User: How does an antibody grip a surface that mixes acidic side chains, small hydrophobic patches and exposed backbone, when every polar group it buries must give up water? My target is a HicB-like antitoxin domain protein from Brevundimonas.

Target: MATRTYIAVVEESSQGGYGVWFPDLPGCVSAGDDLDEACTNAVEALSLHLDGMIEDGQEPPEARSMDQVDKDLDKPAGRFIYSAITAEVEDDGERVNVYLPKSLLTQIKRFGERTGIDNRSTFLRLAARQYLNFERGGETVKIKASRTMSGVRVKPKGKKAEAAS

Starting antibody Fv: VH: QVQLQESGPGLVKPSETLSLTCTVSGGSMKKYIDSWIRQPPGKGLEWIGYIFDSKWEVYNPSLRSRVTISVDTSKNQFSLKLSSVTAADTAVYYCARGYGLGSYTVGSFDIWGQGTMVTVSS VL: DIQMTQSPSSLSASVGDRVTITCQASQDLFRLLNWYQQKPGKAPKLLIYDARKLHTGVPSRFSGSGSGTDFTFTISSLQPEDIATYYCQQNFNPPFTFGLGTKVDIK

The two are predicted to dock like this:
């Protein structure tokens, strides 16, 4: 299990939440109601994005340093911070057989048809990582998220994420 | 199944604000990219902006100074306001949706509304 | 902004002909390119995503290929119901930009 770290831009939304994007990974985005949620969701988004690139035979781009990103960034007009987001990446895959209820498999297929997640393995990987990140996010987001910018205070949110709806 | 439907006035006077609403039925806005896209008569498509997960908006730089996309989660709706309109803003306006996670789904629009024609005329 | 140059602007072909449309991007997109079909008076319909992947329910006569800056969309055997305008669109970075379209008619 390898890890990769990329610089993310975390910016305030006029809607009262936060958006996250990765200058080195076009199309990799996340959001949340507060910083903790946005950064936790960003770990999931980064992992899925990198896994998708590797699955498709694409080499993930080299991560630039914060200084390199800052020099070239088209900076948001509003308040933002940089965060270093680390995600686990599947270096090697292993084929496994699983038994799932037929009704669940039908639901997975219908979800994929709506969303463009077009194979069972990708869906299961997403679901597994989301569950693992949910269990970990209540405890680890405080450690991995960059939180301090000059003149900005970030309070850790409580560690408990409630059941998914 | 998810459906998108545009609504709003079909005629707007120059210099006023164009205002449209897209109603999402049969699903939530969670983890989706919901966009406004327009097409002038007989011309190509222009992406206006999106709102992601009902929380975060991103705009086309060419329109950023005049555009606001907002959400009303209680009505499962997102809206477009385009200020200071001219005849160049005459177009069919679409709302469109893609899933917001994955290496290829952000900005791929597989669900579209039927479109609404907005004419800017005195 | 990423410019999308689509060619040709229009074409006419007979039923059963192979039709090819090209799209060139002003920068490397990897595979983040989509193809849409738009019939008169209707919204665009997604046909191909990730440059090569057929969207669910789209007939197998439609295909896409390419990566980087050069992309191709093919109809292997043109059918009467394929009369439409076809657009490429990049989803690499906002603003998401479209080609100018290719109008396909039957002779």
């Amino acid at each position: 299990m390898a890890t990769r770290t990329y610089i993310a831009v975390v910016e305030e939304s006029s809607q009262g939440g936060y958006g996250v994007w990765f200058p080195d990974l076009p199309g990799c985005v996340s959001a949340g109601d507060d910083l903790d949620e946005a950064c936790t969701n960003a770990v999931e988004a980064l992992s899925l994005h990198l896994d998708g690139m590797i699955e498709d035979g694409q080499e993930p781009p080299e991560a630039r340093s914060m200084d390199q990103v800052d020099k070239d960034l088209d900076k948001p007009a509003g308040r933002f911070i940089y965060s270093a987001i680390t995600a686990e990446v599947e270096d090697d895959g292993e084929r496994v057989n699983v038994y799932l209820p037929k009704s669940l498999l039908t639901q997975i297929k219908r979800f994929g048809e709506r969303t463009g997640i077009d194979n069972r393995s990708t869906f299961l990987r997403l679901a597994a990582r989301q569950y693992l990140n949910f269990e970990r996010g209540g405890e680890t987001v405080k450690i991995k998220a960059s939180r301090t910018m000059s003149g900005v205070r970030v309070k850790p949110k409580g560690k408990k994420a409630e059941a998914a709806s | 199944q998810v459906q998108l439907q545009e609504s709003g006035p079909g005629l707007v006077k120059p210099s006023e604000t164009l205002s449209l609403t897209c109603t999402v039925s049969g699903g939530s806005m969670k983890k989706y990219i919901d966009s406004w896209i327009r097409q002038p008569p007989g011309k190509g498509l222009e992406w206006i902006g999106y709102i992601f997960d009902s929380k975060w908006e991103v705009y086309n730089p060419s329109l950023r100074s005049r555009v606001t996309i907002s959400v009303d989660t209680s009505k499962n709706q997102f809206s477009l306001k385009l200020s200071s309109v001219t005849a160049a803003d005459t177009a069919v306006y679409y709302c469109a949706r893609g899933y917001g996670l994955g290496s290829y789904t952000v900005g791929s629009f597989d669900i579209w509304g039927q479109g609404t024609m907005v004419t800017v005329s005195s | 902004d990423i410019q999308m140059t689509q060619s040709p602007s229009s074409l006419s072909a007979s039923v059963g002909d192979r039709v090819t449309i090209t799209c060139q991007a002003s920068q490397d997109l990897f595979r983040l390119l989509n193809w849409y079909q738009q019939k008169p008076g209707k919204a665009p319909k997604l046909l191909i995503y990730d440059a090569r992947k057929l969207h669910t329910g789209v007939p197998s006569r439609f295909s896409g290929s390419g990566s980087g800056t050069d992309f191709t969309f093919t109809i292997s055997s043109l059918q009467p119901e394929d009369i439409a305008t076809y657009y490429c669109q990049q989803n690499f970075n906002p603003p998401f930009t479209f080609g100018l379209g290719t109008k396909v008619d039957i002779k």

Model: It needs to cover the nonpolar patches while giving buried polar groups new partners. Every structure and outcome here is computed, and nothing is measured. Numbering runs sequentially along each chain.

User: Heavy-chain Phe52 rests on target Val29, Ser30 and Ala31. Does F52L make a better binder?

Model: No, it's predicted to be about the same, so the starting design remains the template, our running best. Leucine covers the same residues, suggesting that this patch doesn't require an aromatic ring.

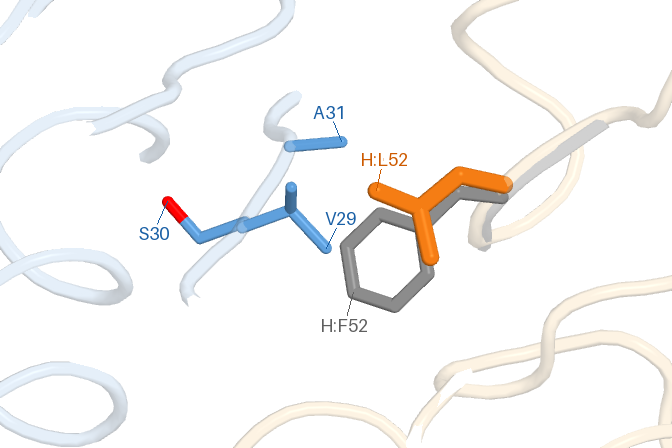
Heavy-chain F52L, old side chain gray and new orange, with target Val29, Ser30 and Ala31 in blue. In every panel, a dashed line is a polar contact in that particular model; the text follows the consensus of the predictions, so the two can differ.

User: Light-chain Phe92 and Asn93 both touch target Pro26. What happens with F92Y+N93R?

Model: Predicted binding improves, and this mutant becomes the template. Tyr92 stays on Pro26, while Arg93 has no lasting contact. The pose shifts, bringing light-chain Leu32 onto Pro26 and heavy-chain Tyr104 onto target Met53 and Asp56. That extra packing may explain the gain, though neither replacement can be credited alone.

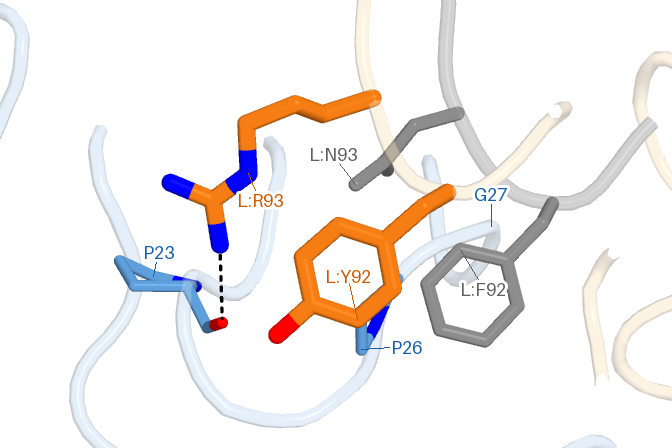
Light-chain F92Y+N93R with target Pro23, Pro26 and Gly27.

User: Heavy-chain Met29 has no stable target contact, and Glu57 hydrogen-bonds to target Ser13 and Ser14. Briefly, what is the expected effect of M29S+E57D?

Model: It's expected to enhance binding, and both replacements join the template. Ser29 stays out of contact. Asp57 keeps those bonds and adds target Gln15, while heavy-chain Trp56 reaches Ser13. The shorter acid may fit this polar loop better, but its effect isn't isolated.

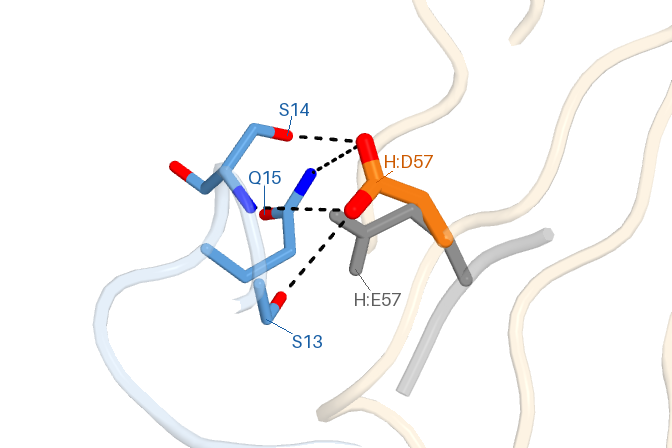
Heavy-chain E57D with target Ser13, Ser14 and Gln15.

User: Light-chain Leu32 now lies against target Pro26. Would L32F be a step backward?

Model: Yes, modelled binding worsens, so leucine stays. Phenylalanine still meets Pro26, but light-chain Arg31 loses target Gln58. The ring may be too bulky here.

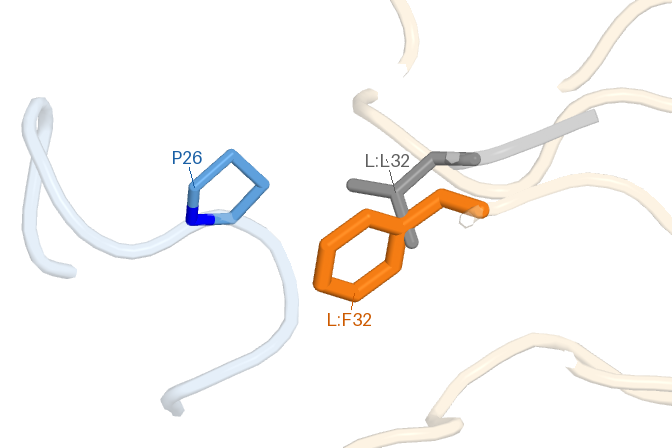
Light-chain L32F with target Pro26.

User: Heavy-chain Phe52 covers target Val29 through Ala31, while light-chain Tyr49 has no stable contact. Does heavy-chain F52K + light-chain Y49N improve the binder?

Model: No, it's predicted to be far worse, and the template stands. Lys52 loses Ala31 and Asn49 has no partner, although contacts appear elsewhere with target Tyr18, Gly116 and Ile117. Placing a charge on a largely nonpolar patch is a plausible cost.

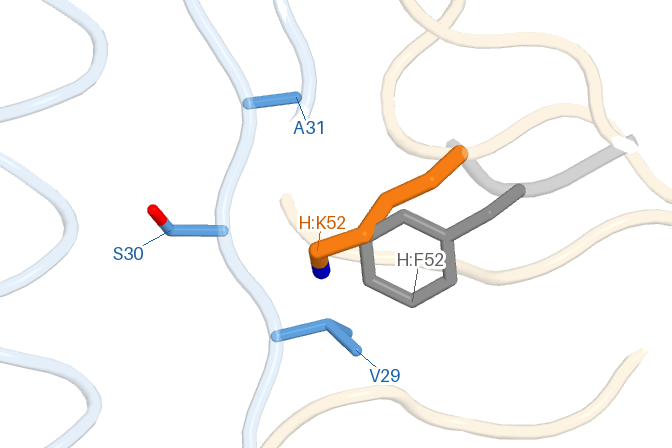
Heavy-chain F52K with target Val29, Ser30 and Ala31.

User: Heavy-chain Tyr99 has no persistent contact, and light-chain Arg93 grazes target Pro23. What happens with heavy-chain Y99H + light-chain R93S?

Model: Computed binding gets much weaker, so neither is kept. Neither new residue engages the target, and the contacts don't explain the drop.

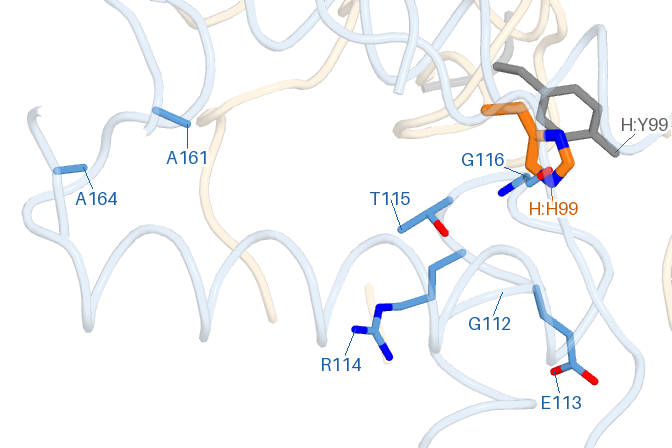
Heavy-chain Y99H with target Gly112 through Gly116.

User: What effect should I expect from Y49F alone, at that unengaged light-chain tyrosine?

Model: Essentially none is expected, and the template is unchanged. Phe49 is also unengaged, so the hydroxyl seems dispensable.

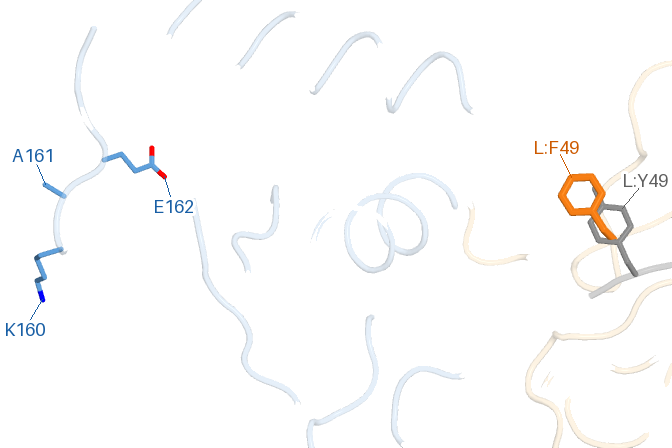
Light-chain Y49F with target Lys160, Ala161 and Glu162.

User: Light-chain Phe30 leans on target Gln58, and Tyr49 still lacks a partner. Would F30L+Y49S be a step backward?

Model: No, the prediction is more like standing still, so we keep the template. Leu30 touches target Pro26 instead, Ser49 remains unengaged, and heavy-chain Tyr104 loses its packing against target Asp56. These changes may roughly cancel.

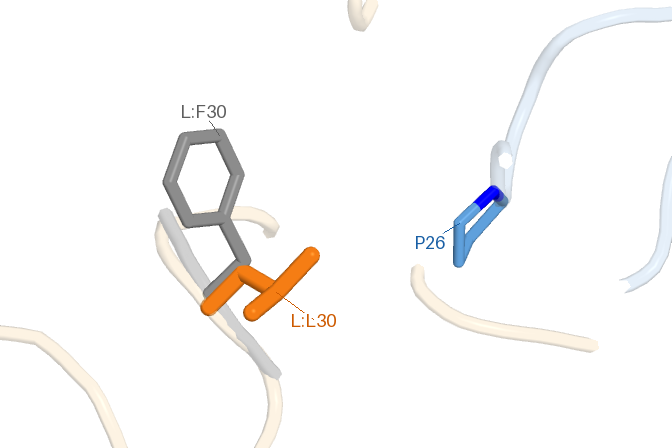
Light-chain F30L with target Pro26, the old binder overlaid on the new pose.

User: Heavy-chain Lys31, initially paired with target Glu44, now only brushes target Asn41. Does K31R make a better binder?

Model: Yes, it's predicted to, and it becomes the template. Arg31 forms a salt bridge with Glu44, hydrogen-bonds to the backbone of target Thr115, and lies along Thr115, Gly116 and Ile117. Heavy-chain Val2 gains target Glu113, and heavy-chain Ser28 bonds to the backbone of Glu113 and Arg114. Arginine's broad guanidinium group can serve several partners at once, which probably anchors this region.

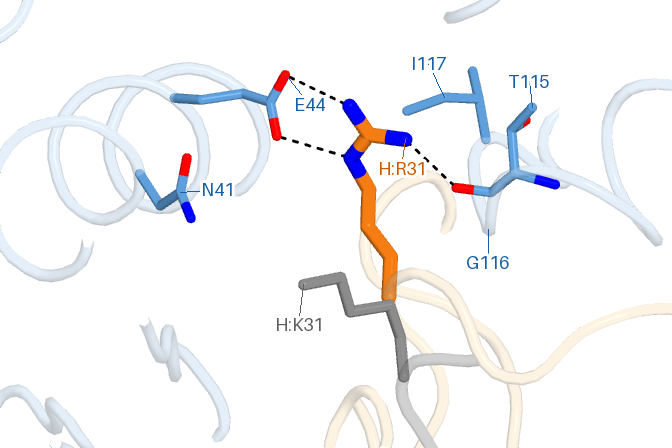
Heavy-chain K31R with target Asn41, Glu44 and Thr115 through Ile117.

User: Light-chain Leu32 still contacts target Pro26. What happens with L32F on this template?

Model: Predicted binding gets weaker again, and leucine stays. Phe32 keeps Pro26, so the contacts give no clear cause, though the repeat suggests a poorer fit.

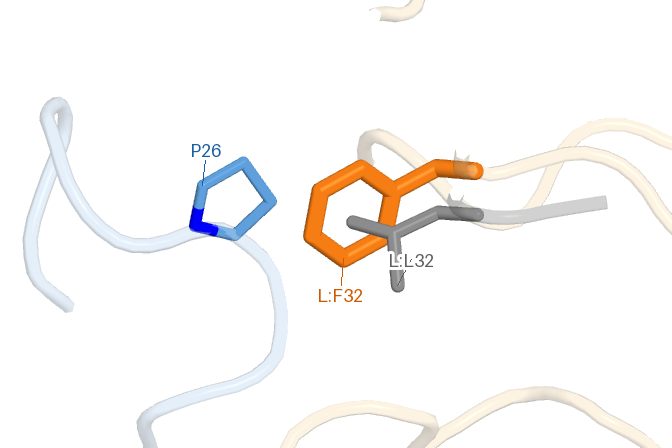
Light-chain L32F beside target Pro26.

User: Heavy-chain Gly107 has no lasting contact. What is expected from heavy-chain G107L + light-chain L32F, again replacing the leucine on target Pro26?

Model: It's expected to diminish binding greatly, and is dropped. Leu107 gains nothing and Phe32 keeps Pro26. Heavy-chain Gly100 loses its bond to target Asp118, while target Gln58 loses its bond to heavy-chain Tyr104 and its packing with light-chain Phe30. Bulk at 107 may distort the loop, compounding the cost of L32F.

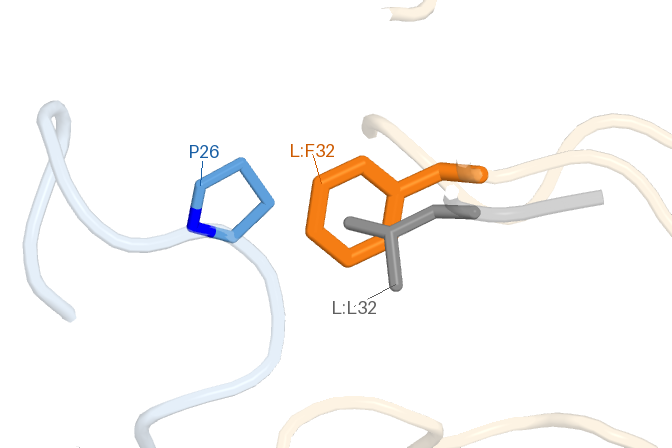
Light-chain L32F in the double mutant, with target Pro26.

User: Heavy-chain Lys30 touches target Thr115 and bonds backbone to backbone with Gly116, while heavy-chain Ile33 is unengaged. Would K30S+I33F be a step backward?

Model: Yes, computed binding worsens, and the template stands. Phe33 reaches target Val29, but Ser30 disengages, and its neighbours lose bonds to target Glu113 and Thr115. The new packing apparently cannot repay those losses.

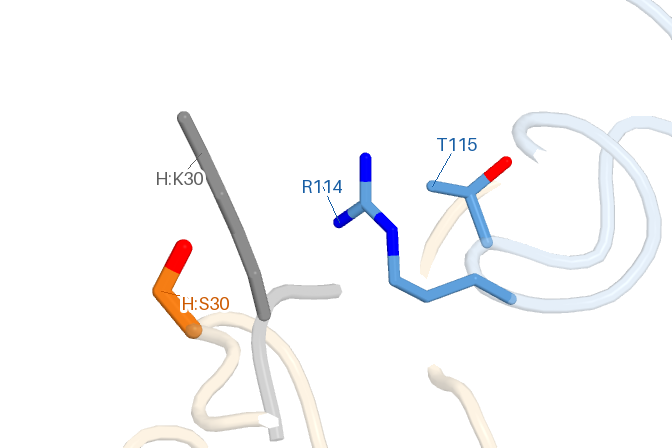
Heavy-chain K30S with target Arg114 and Thr115.

User: Heavy-chain Tyr32 bonds to the backbone of target Gly112 and rests against Glu113 and Gly116. Does Y32W make a better binder?

Model: No, a worse one by prediction, so tyrosine stays. Trp32 keeps only Gly116, and heavy-chain Val2 and Ser28 lose contacts with Glu113, despite a new salt bridge from light-chain Arg31 to target Asp56. The larger ring, lacking a hydroxyl, probably suits this backbone less well.

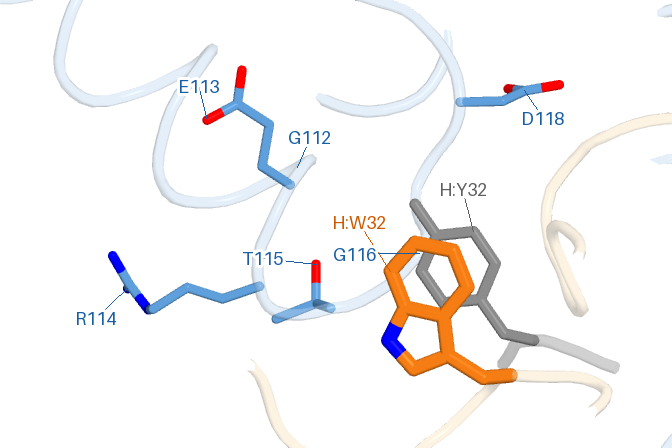
Heavy-chain Y32W with target Gly112 through Gly116 and Asp118.

User: Heavy-chain Gly102 bonds through its backbone to target Gly116 and Thr122, and light-chain Lys53 pairs with target Asp56. What happens with heavy-chain G102S + light-chain K53R?

Model: Modelled binding gets weaker, so neither is kept. Arg53 preserves the salt bridge, but Ser102 loses glycine's bonds and merely skims target Asp118 and Asn119. The loop gains contacts at target Gly27 and Val29 while others at Glu113 and Thr115 disappear. Glycine may permit a backbone shape that serine disfavors, though the replacements aren't separated.

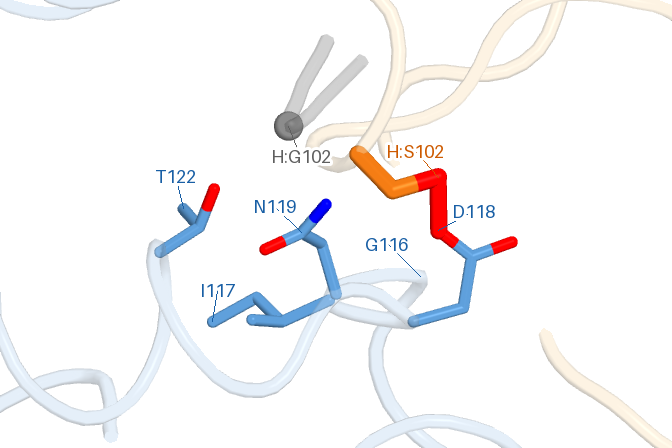
Heavy-chain G102S with target Gly116 through Asn119 and Thr122.

User: The backbone of heavy-chain Gly100 bonds to target Asp118. In short, what should G100Y do?

Model: It's expected to diminish binding, so glycine stays. Tyr100 bonds to the backbone of target Val29 and touches Val29 and Ala45, but the Asp118 bond goes, as do heavy-chain Ser28's bonds to target Glu113 and Arg114. Accommodating the ring seems to disrupt that network.

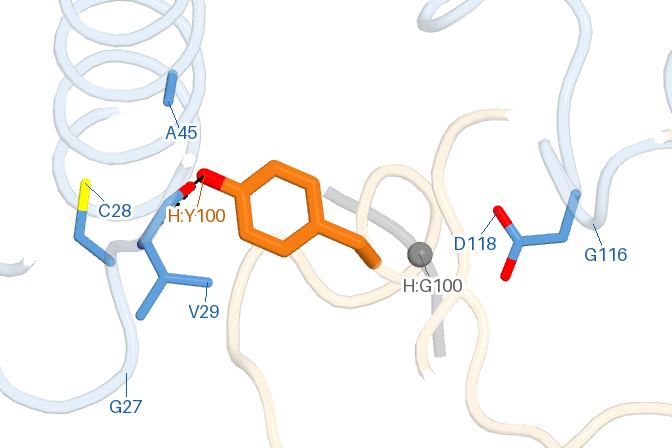
Heavy-chain G100Y with target Val29, Ala45, Gly116 and Asp118.

User: Heavy-chain Lys30 holds target Thr115 and Gly116, and heavy-chain Val106 grazes target Gly27 and Val29. Would K30S+V106K be a step backward?

Model: Yes, predicted binding worsens sharply, and the template stands. Lys106 settles against Gly27 and Val29, while Ser30 only brushes Thr115. Heavy-chain Tyr32 gains bonds to target backbone, but heavy-chain Val2 and Ser28 lose their hold on target Glu113. A loosened loop and a partly buried charge could both contribute.

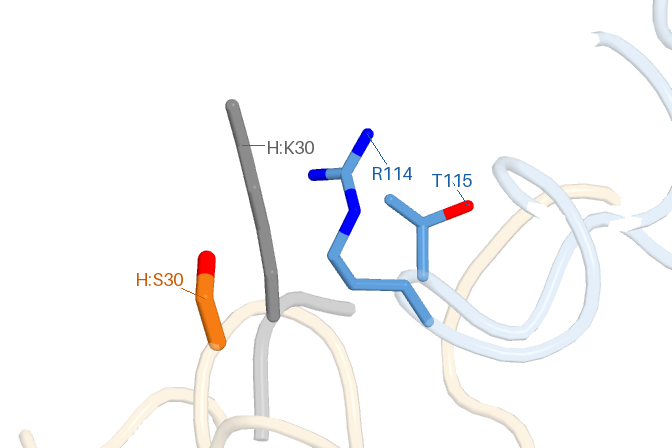
Heavy-chain K30S beside target Arg114 and Thr115.

User: Which design comes out best overall?

Model: The one carrying heavy-chain M29S+K31R+E57D and light-chain F92Y+N93R. It is predicted to bind far better than the start, with a confidently modelled interface.

Its sequence: VH: QVQLQESGPGLVKPSETLSLTCTVSGGSSKRYIDSWIRQPPGKGLEWIGYIFDSKWDVYNPSLRSRVTISVDTSKNQFSLKLSSVTAADTAVYYCARGYGLGSYTVGSFDIWGQGTMVTVSS VL: DIQMTQSPSSLSASVGDRVTITCQASQDLFRLLNWYQQKPGKAPKLLIYDARKLHTGVPSRFSGSGSGTDFTFTISSLQPEDIATYYCQQNYRPPFTFGLGTKVDIK

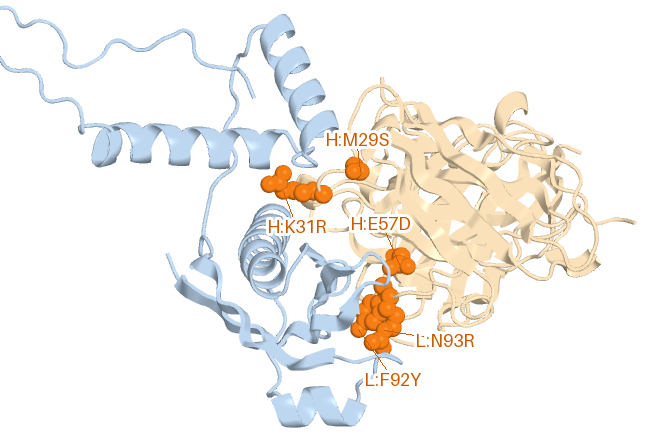
The final complex, target pale blue and binder pale orange, with side chains that differ from the start as orange spheres.

User: So what does this target want from a binder?

Model: The predictions favor hydrogen bonding along target Gly112 to Asp118, largely to backbone. Heavy-chain Ser28, Lys30, Arg31, Tyr32 and Gly100 through Ser103 supply it, with Arg31 also pairing with target Glu44.

They also favor hydrophobic side chains at heavy-chain 52 and 56 around target Val29, and a hydrogen-bond acceptor such as heavy-chain Asp57 beside target Ser13 to Gln15. Heavy-chain Tyr104 covers the target helix around Met53, and light-chain Leu32 and Tyr92 cover target Pro26. Positive charges meet the target's acids: heavy-chain Lys55 at Asp33 and Glu37, and light-chain Lys53 at Asp56.

They disfavor extra bulk at light-chain 32 and heavy-chain 32 and 100. Less certainly, since these come in pairs, they disfavor lysine at heavy-chain 52 or 106, serine at heavy-chain 30, and replacing heavy-chain Gly102 or Gly107. New packing is not predicted to pay when it costs the backbone hydrogen bonds.